Side-chain swaps on a small designed binder for a bacterial NMN adenylyltransferase/Nudix hydrolase

The target was a bifunctional NMN adenylyltransferase/Nudix hydrolase from Bacteria, shown here as the stretch of chain that was modelled.

Target sequence: MADYPRIDVTVDVVVFGSSLDCDLSVLLIKRKNDPFKDHWAIPGGFVDHDEDLETAAIRELWEETGIRLPSLNQLYAFGDPKRDPRKRVVTIAFYAEVRMENVNPKAADDASEVKWFNLNNLPNLAFDHAAILKKALTKIAL

Starting binder, the first parent: EEVKKYNKELLKKVLKKLKIDKSQEEYVLAKKIEIRQKDGTIEGAYRSEEETLIVTLDKDAEEEEIERVLAILIYMALIDKMMQ

Here is the predicted structure of the unmutated complex.
Amino acid sequence: MADYPRIDVTVDVVVFGSSLDCDLSVLLIKRKNDPFKDHWAIPGGFVDHDEDLETAAIRELWEETGIRLPSLNQLYAFGDPKRDPRKRVVTIAFYAEVRMENVNPKAADDASEVKWFNLNNLPNLAFDHAAILKKALTKIAL
Amino acid sequence: EEVKKYNKELLKKVLKKLKIDKSQEEYVLAKKIEIRQKDGTIEGAYRSEEETLIVTLDKDAEEEEIERVLAILIYMALIDKMMQ
Repeated sequence: MADYPRIDVTVDVVVFGSSLDCDLSVLLIKRKNDPFKDHWAIPGGFVDHDEDLETAAIRELWEETGIRLPSLNQLYAFGDPKRDPRKRVVTIAFYAEVRMENVNPKAADDASEVKWFNLNNLPNLAFDHAAILKKALTKIAL
Repeated sequence: EEVKKYNKELLKKVLKKLKIDKSQEEYVLAKKIEIRQKDGTIEGAYRSEEETLIVTLDKDAEEEEIERVLAILIYMALIDKMMQ
């Protein structure tokens, strides 16, 4: 019998930041590698074989941005067959809200840059990350 | 009191607070705004296919709460524009 098609799983973490000026920002990384090399993206990466989803999300956020959070909120699974041009990838998105003064992001691992972007001046985003961000906005406190 | 009565002046105020540039401001102002009332609720929804911002308000909603909902809806509309 033929093997089932492989579907890889990634995680992506939308980190919203706010400050005393009430600006709402999102933390993005600049990708080092193709696809979307040099594009801005939500921090994230592949789930390791022996790793649960939230653990992967916390690890990937830390590895790419230096931010350590004790937990994350699961947002949604995004599974459009064409969302990743390389192969079939489903991502489990997570989100968190932080006060920007409480974190000190530093680019590392697969990220060449990390930066807060105010939501009024977003760059073009890699993959389907604009859709992920739009979904995450429905979850922050109103 | 007319909870569902919302004019574009409050939306324009929020757009200025968010420092939205002229072209993005015009895009947002072209959207329809629906005001709904539901006691105990303050929420927003953006329906992109209908080009409509929906604000659901408790009758006693404070202006700051309404402005926060509008800010989120503005951001969602601008992200939707990016996705086009």

Every structure and every binding outcome described here was computed, and none was measured.

1. The first trial put glycine in place of Met76 on the binder's third helix, and the result was a predicted loss in binding, so the parent stayed as it was. Met76 had rested against Leu137 and Thr138 of the target. Gly76 made only marginal contact with the target's Lys134 and Leu137. Two neighbors on the same helix picked up contacts, Arg68 with the target's Leu142 and Ile79 with its Leu137, but they did not make up the difference. The likely reason is size: glycine has no side chain with which to cover a greasy residue such as Leu137.

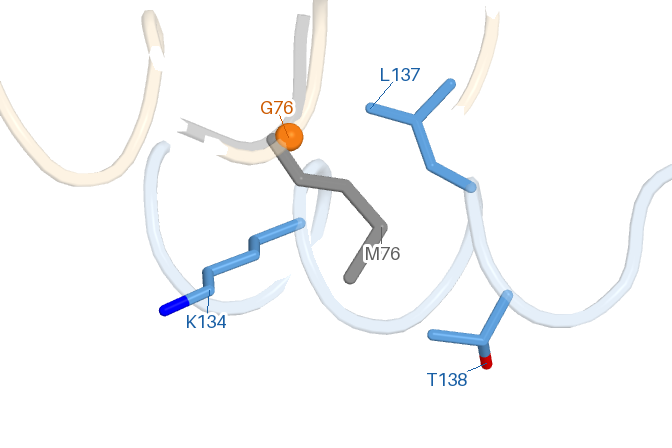
Glycine in place of Met76, with the old side chain in gray, the new residue in orange and the target's Lys134, Leu137 and Thr138 in blue. The close-ups each come from a single predicted structure, whose polar contacts are dashed; the text follows the consensus of the predictions, so the two can differ.

2. Three swaps came together next: histidine in place of Ile20, in the loop after the first helix; aspartate in place of Tyr46, on the second strand; and aspartate in place of Ser48, in the loop that follows. The trio was predicted to bind far more weakly, and the parent was kept. Ile20 had sat against the target's Asn120, which His20 only grazed. Tyr46 and Ser48 had each lightly met the target's Lys134, and neither aspartate held a steady contact with the target. Met76 gained a contact with Lys134. Aspartate could in principle attract a lysine, but no such pairing appeared in the model. These modest changes do not explain so large a drop, and the trial cannot say which swap mattered most.

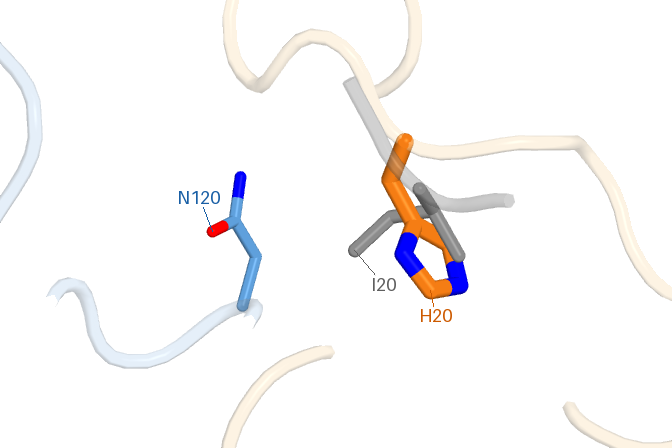
Histidine in place of Ile20, shown with the target's Asn120.

3. This trial combined glutamate in place of Leu18 at the end of the first helix, methionine in place of Glu43 on the second strand, and glutamine in place of Met76. Predicted binding was about level with the parent, which was retained. Residue 18 held the target's Asn120 through a hydrogen bond from its own backbone, and that bond survived the change of side chain, although Glu18 now lay near the like-charged Asp23 of the target. Position 43 had no steady target contact before or after. Gln76 kept hold of the target's Leu137 and exchanged Thr138 for Lys134, while the binder's Tyr75 lost its contact with Leu24. Glutamine may have been tolerated because, unlike glycine, it still has a side chain long enough to cover part of this surface.

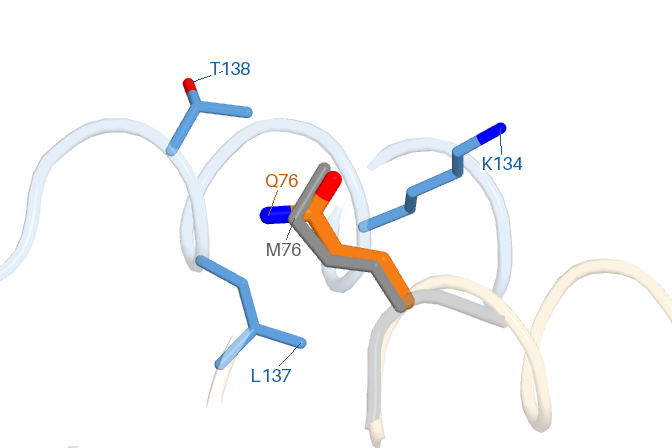
Glutamine in place of Met76, shown with the target's Lys134, Leu137 and Thr138.

4. Valine in place of Met82, near the end of the third helix, was expected to make no real difference, and the parent was unchanged. Met82 had lain against Leu122 in a loop of the target. Val82 kept that contact and added Pro123 and Asn124. Elsewhere the exchange was mixed. The side chain of Gln24 formed a hydrogen bond to the backbone of the target's Asn120, Met76 met Lys134 and Leu78 met Asn120, while Ile20 lost Asn120 and Met83 lost Ala131. Valine is smaller than methionine but just as greasy, which probably explains why Leu122 still accepted it.

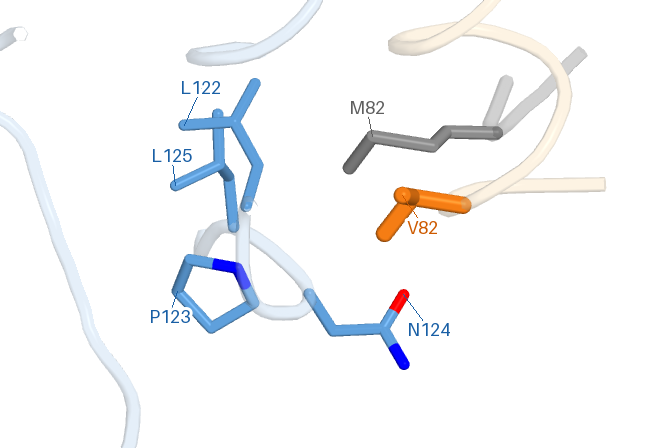
Valine in place of Met82, shown with the target's Leu122, Pro123, Asn124 and Leu125.

5. Methionine in place of Ile42 on the second strand, glutamate in place of Tyr75 on the third helix and isoleucine in place of Met76 were tried as a set. The modelling forecast a large loss, so none was carried forward. In the parent, Ile42 just reached the target's Leu142, Tyr75 covered Leu24, Leu119 and Asn120, and Met76 lay on Leu137 and Thr138. With the three swaps, the model no longer placed the binder reliably, so the new contacts cannot be read. One plausible contributor is Glu75, which set a charged group where an aromatic ring had covered two leucines. The set does not isolate it, though, and says nothing firm about isoleucine at 76.

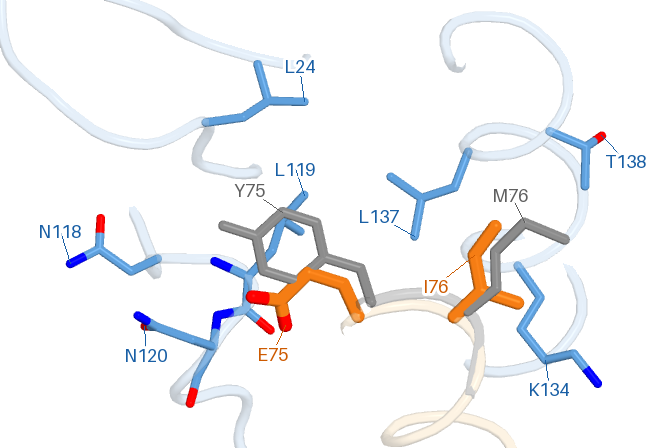
Glutamate in place of Tyr75 and isoleucine in place of Met76, shown with the target's Leu24, Leu119, Asn120, Lys134 and Leu137.

6. Tyrosine in place of Met82 was predicted to weaken binding greatly, and the parent stood. The contact between Met82 and the target's Leu122 vanished, leaving Tyr82 with a slight touch on Asn124. Because the smaller valine had kept Leu122 at this same position, bulk is the likeliest problem: a large aromatic ring may simply not fit the space beside that loop.

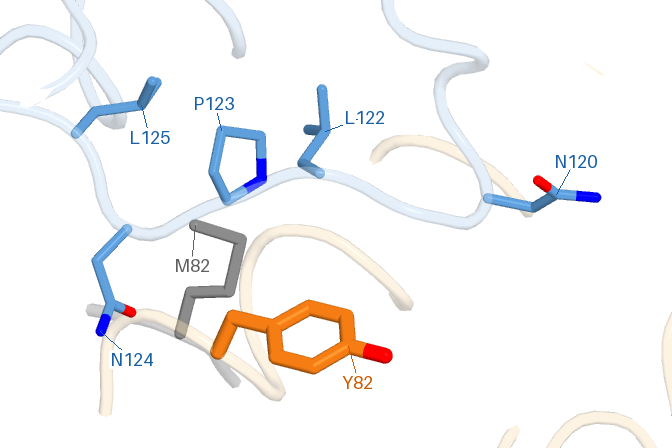
Tyrosine in place of Met82, shown with the target's Asn120, Leu122, Pro123, Asn124 and Leu125.

7. Isoleucine in place of Met76, this time alone, gave a predicted gain and was carried forward into a new parent. Ile76 stayed on the target's Leu137 and took up Lys134 in exchange for Thr138, and the binder's Met83 also came to rest on Lys134. Isoleucine is as greasy as methionine but stiffer, so it may give up less freedom when it settles against the target. That is an inference, since the contacts alone show a trade as much as an addition.

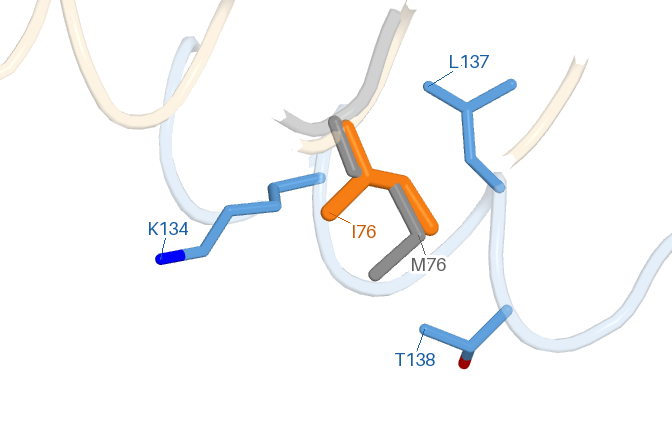
Isoleucine in place of Met76, shown with the target's Lys134, Leu137 and Thr138.

8. The new parent next received phenylalanine in place of Ile72, lysine in place of Tyr75 and leucine in place of Ile79, all on the third helix. This version was expected to be a much weaker binder, and the parent was retained. Those three residues had covered a broad stretch of the target: Ile72 on Leu137, Ile140 and Leu142; Tyr75 on Leu24, Leu119 and Asn120; Ile79 on Leu122, Ala130, Leu133 and Lys134. The altered binder had no dependable placement in the model, so its contacts offer no guidance. A charged lysine facing Leu24 and Leu119 is a reasonable suspect, but the three effects cannot be separated.

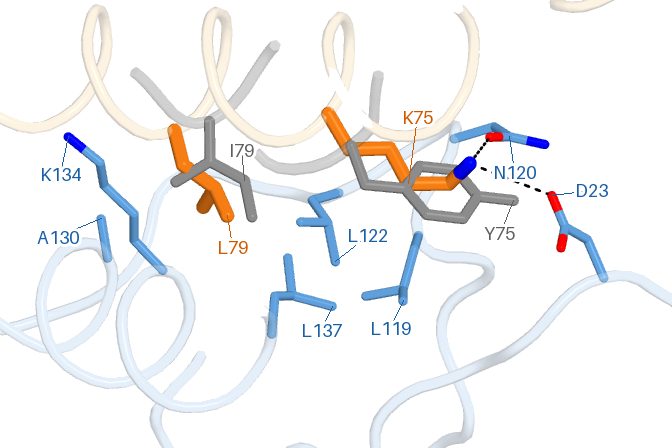
Leucine in place of Ile79 and lysine in place of Tyr75, shown with the target's Leu119, Asn120, Leu122, Ala130, Lys134 and Leu137.

9. Tyrosine in place of Leu18, histidine in place of Ala71 and arginine in place of Tyr75 made up this trial. Together they were predicted to hurt binding badly, and the parent was kept. Tyr18 lost the backbone hydrogen bond to the target's Asn120 and merely skimmed Asp23 and Asn120. His71, at a position with no steady contact before, also skimmed Asp23. Arg75 kept Leu119 and formed a hydrogen bond to Asn120, but gave up Leu24. Lys19 gained a backbone hydrogen bond to Asn120 and Ile76 gained Thr138, while Ile20 lost Asn120 and Met82 lost Leu122. The polar gains may not have repaid the lost greasy contacts, though no single swap can be blamed.

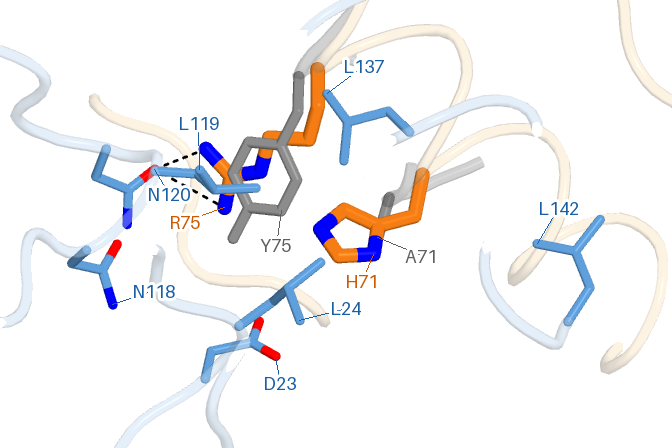
Arginine in place of Tyr75 and histidine in place of Ala71, shown with the target's Asp23, Leu24, Leu119, Asn120 and Leu137.

10. Valine in place of Ile42, on the second strand, left predicted binding essentially where it was, and the parent did not change. Ile42 had no steady contact with the target, and Val42 only brushed Leu142. The two side chains are similar in shape and greasiness, so a small effect at the margin of the interface is unsurprising.

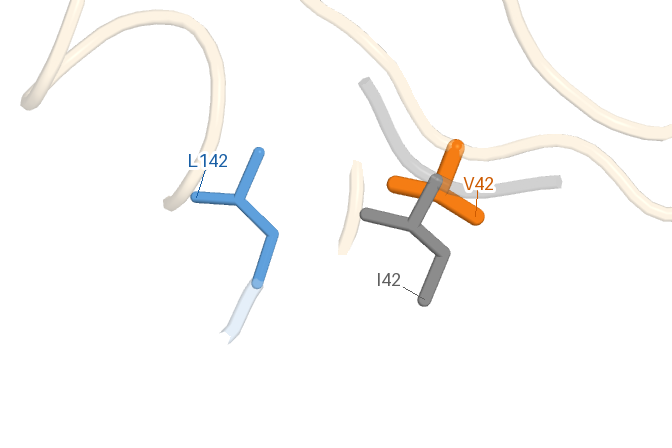
Valine in place of Ile42, shown with the target's Leu142.

11. Histidine in place of Tyr75 was expected to make a weaker binder, and the parent stayed. Tyr75 had covered Leu24, Leu119 and Asn120 of the target, and His75 kept only Leu119. Here position 75 was tested by itself. Histidine's ring is smaller and more polar than tyrosine's, which probably suits the two leucines less well.

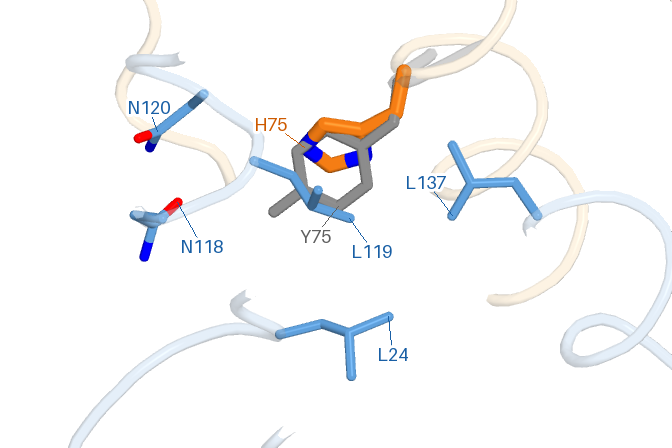
Histidine in place of Tyr75, shown with the target's Leu24, Leu119, Asn120 and Leu137.

12. Phenylalanine in place of Lys19, in the loop after the first helix, was combined with methionine in place of Arg68 and leucine in place of Ile79, both on the third helix. A large loss was predicted, and the parent was left alone. Phe19 touched the target's Asn120 as lightly as Lys19 had. Met68 lost Leu142 and only brushed Ala141. Leu79 kept all four of Ile79's partners: Leu122, Ala130, Leu133 and Lys134. Farther along the helix, Met82 let go of Leu122 and Met83 of Lys134. Those lost contacts fit the predicted drop, but they do not show which swap caused it.

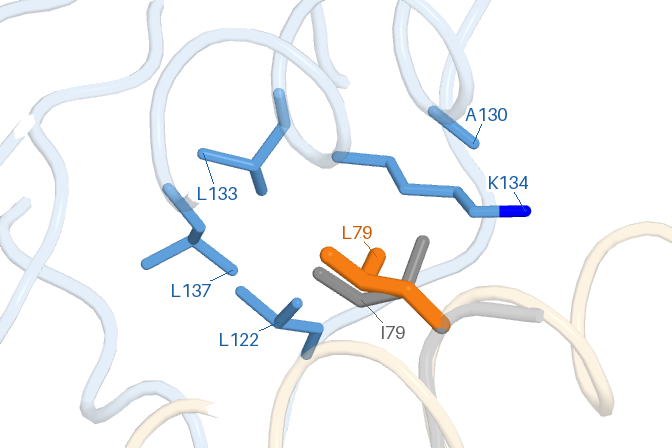
Leucine in place of Ile79, shown with the target's Leu122, Ala130, Leu133, Lys134 and Leu137.

13. Phenylalanine in place of Asp80, on the third helix, was predicted to be severely damaging, and the parent was kept. Asp80 had formed a salt bridge with the target's Lys134. With Phe80 the model could not settle the binder on the target, so there are no trustworthy new contacts to compare. The simplest inference concerns charge: phenylalanine cannot replace the negative group that had paired with the lysine.

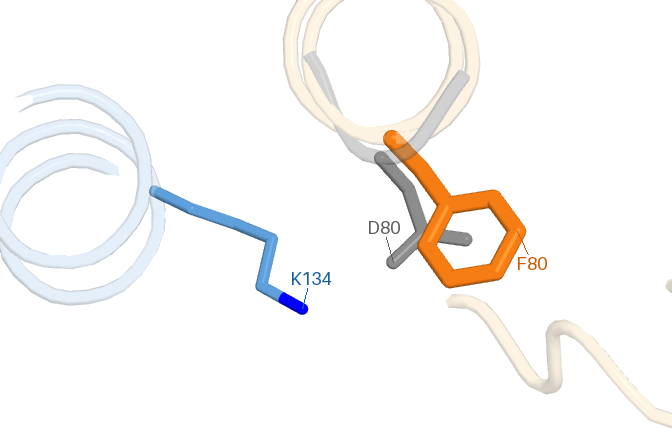
Phenylalanine in place of Asp80, shown with the target's Lys134.

14. Isoleucine in place of Arg68 brought a predicted loss, and the arginine remained in the parent. Both Arg68 and Ile68 lay against the target's Leu142, and no other contact was seen to change. The contacts therefore do not explain the result.

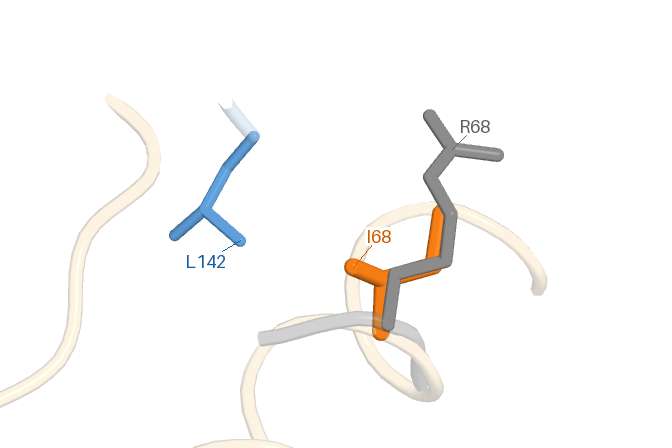
Isoleucine in place of Arg68, shown with the target's Leu142.

15. Valine in place of Leu18, leucine in place of Ile20 and phenylalanine in place of Tyr75 were introduced together. They gave a predicted gain, and all three were carried forward, joining Ile76 in a new parent. Val18 preserved the backbone hydrogen bond to the target's Asn120. Leu20 touched Asn120 more lightly than Ile20 had. Phe75 held the same three partners as Tyr75: Leu24, Leu119 and Asn120. Around them, Lys19 added a backbone hydrogen bond to Asn120, the side chain of Gln24 bonded to that residue's backbone, and Glu51 formed a salt bridge with Lys134, while Met83 lost Lys134. The added polar and charged contacts may account for the predicted improvement, but credit cannot be divided among the three swaps.

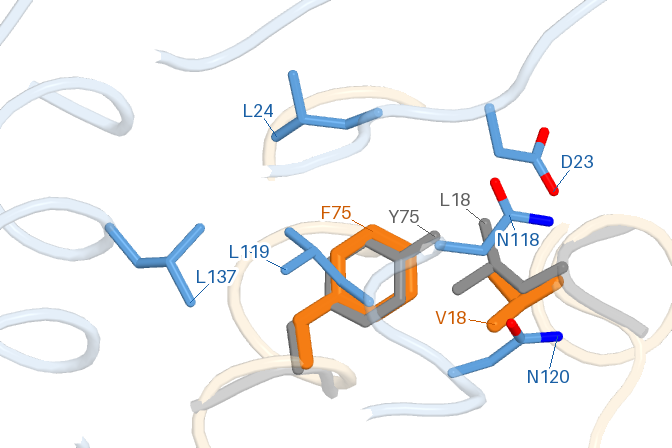
Phenylalanine in place of Tyr75 and valine in place of Leu18, shown with the target's Asp23, Leu24, Leu119, Asn120 and Leu137.

16. Serine in place of Glu43, on the second strand, was expected to hurt binding, so the parent kept its glutamate. Glu43 had no steady target contact, and Ser43 just met Leu142. The larger changes lay elsewhere: Glu51 lost its salt bridge with the target's Lys134, Leu53 lost Thr138 and Val55 lost Ala141, while Met83 regained Lys134. The loss of those three contacts probably outweighed the one regained.

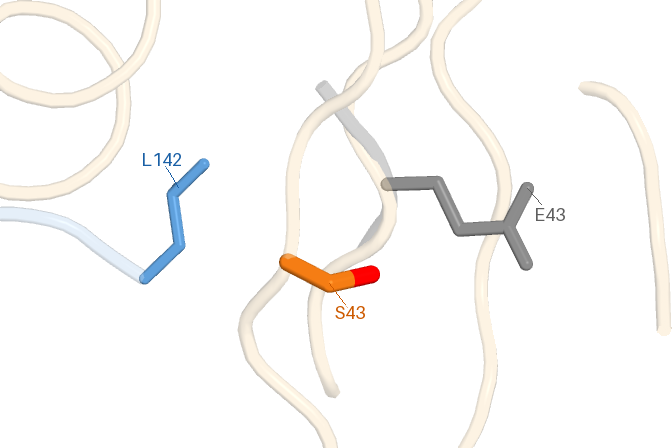
Serine in place of Glu43, with the old binder laid onto the new pose and the target's Leu142 shown.

17. Valine in place of Thr41, valine in place of Ile42 and serine in place of Glu43 altered three neighbors on the second strand. The combination was a predicted step backward, and the parent remained. Val41 had no steady contact, Val42 brushed the target's Ala141 and Ser43 brushed Leu142. Once more Glu51, Leu53 and Val55 lost Lys134, Thr138 and Ala141 respectively, and Met83 gained Lys134. Since Ser43 alone had shown the same pattern, it may account for much of this result, with no sign that the two valines offset it.

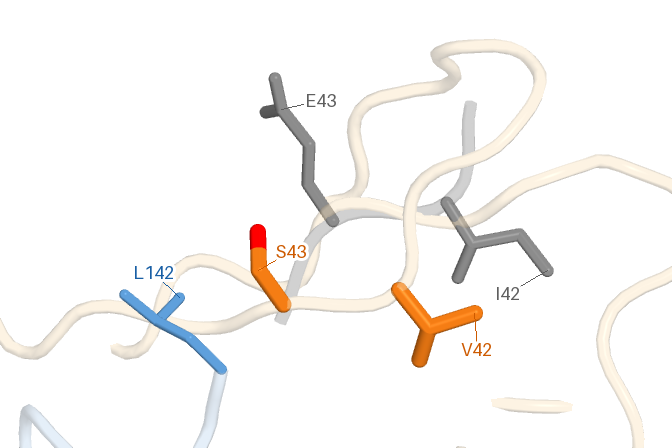
Valine in place of Ile42 and serine in place of Glu43, with the old binder laid onto the new pose and the target's Leu142 shown.

18. Proline in place of Ser48, in the loop after the second strand, was expected to weaken the binder, and the parent was not altered. Neither residue had a steady contact with the target. Even so, the contacts of Glu51, Leu53 and Val55 with Lys134, Thr138 and Ala141 disappeared, while Leu20 gained Asn120 and Met83 gained Lys134. Proline is more rigid than serine, so it may have shifted the nearby loop and strand, an indirect effect that the contacts suggest but do not prove.

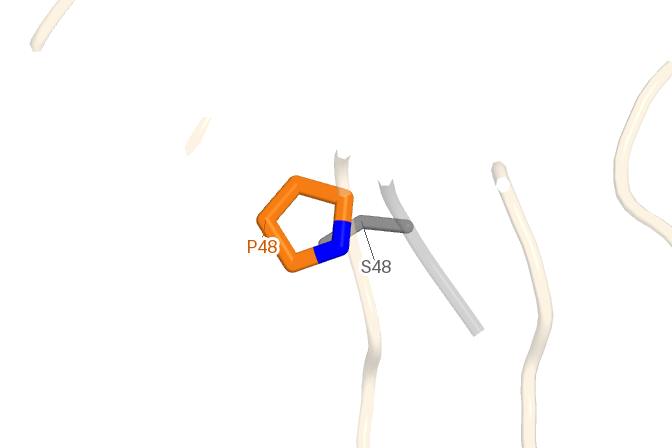
Proline in place of Ser48, where no target residue is close enough to be drawn.

19. Serine in place of Glu43, lysine in place of Leu57 on the third strand and leucine in place of Val69 on the third helix were tried together. Predicted binding came out about equal to the parent's, which was retained. Ser43 now lay against the target's Leu142, and Leu69 lay firmly on Ala141, which Val69 had only brushed. Lys57, like Leu57, had no steady contact. Gly44 gained a backbone-to-backbone hydrogen bond with Ala141, and Leu20 gained Asn120. The familiar contacts of Glu51, Leu53 and Val55 were lost again. The new contacts near the end of the target chain may have balanced those losses.

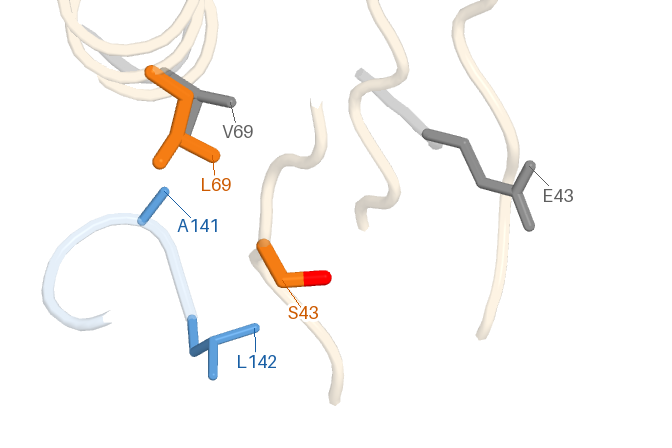
Serine in place of Glu43 and leucine in place of Val69, with the old binder laid onto the new pose and the target's Ala141 and Leu142 shown.

The overall best was the parent formed in trial 15. It differed from the starting binder by valine at 18, leucine at 20, phenylalanine at 75 and isoleucine at 76, and it was predicted to bind better than the start, with a confidently modelled interface.

Final binder: EEVKKYNKELLKKVLKKVKLDKSQEEYVLAKKIEIRQKDGTIEGAYRSEEETLIVTLDKDAEEEEIERVLAILIFIALIDKMMQ

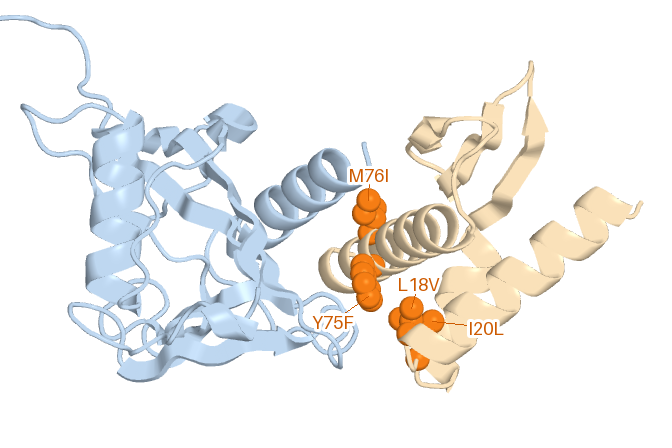
The whole final complex, with the target in pale blue, the binder in pale orange and the side chains that differ from the start as orange spheres.

What this target wants from a binder, as far as the predictions go, is a mostly greasy third helix with one well-placed negative charge. Position 75 favors an aromatic residue against the target's Leu24, Leu119 and Asn120. Tyrosine and phenylalanine both made those contacts, histidine alone was predicted to be worse, and glutamate, lysine and arginine appeared only in groups with large predicted losses. Position 76 favors isoleucine against Leu137 and Lys134. Glycine is best avoided there, while glutamine was neutral in company with other swaps.

At position 82, methionine or valine suits Leu122, and tyrosine is predicted to be costly. Position 80 should keep its aspartate facing Lys134, since phenylalanine brought a large predicted loss. Isoleucine at 72 and 79 covers much of the greasy surface, but the alternatives were never tested alone, so the evidence for keeping it is weaker. Arginine is favored over isoleucine at 68, for reasons the contacts do not reveal.

Around the target's Asn120, the useful features are hydrogen bonds from the backbone at 18 and 19 and from the side chain of Gln24. Position 18 kept its bond with leucine, valine or glutamate, but lost it with tyrosine in a group that was predicted to fare badly. Away from the helix, Glu51, Leu53 and Val55 add contacts with Lys134, Thr138 and the end of the target chain. Those contacts vanished with serine at 43 or proline at 48, and each of these swaps alone was a predicted loss. Serine at 43 did come out even when paired with lysine at 57 and leucine at 69, so the predictions favor caution there, not a firm ban.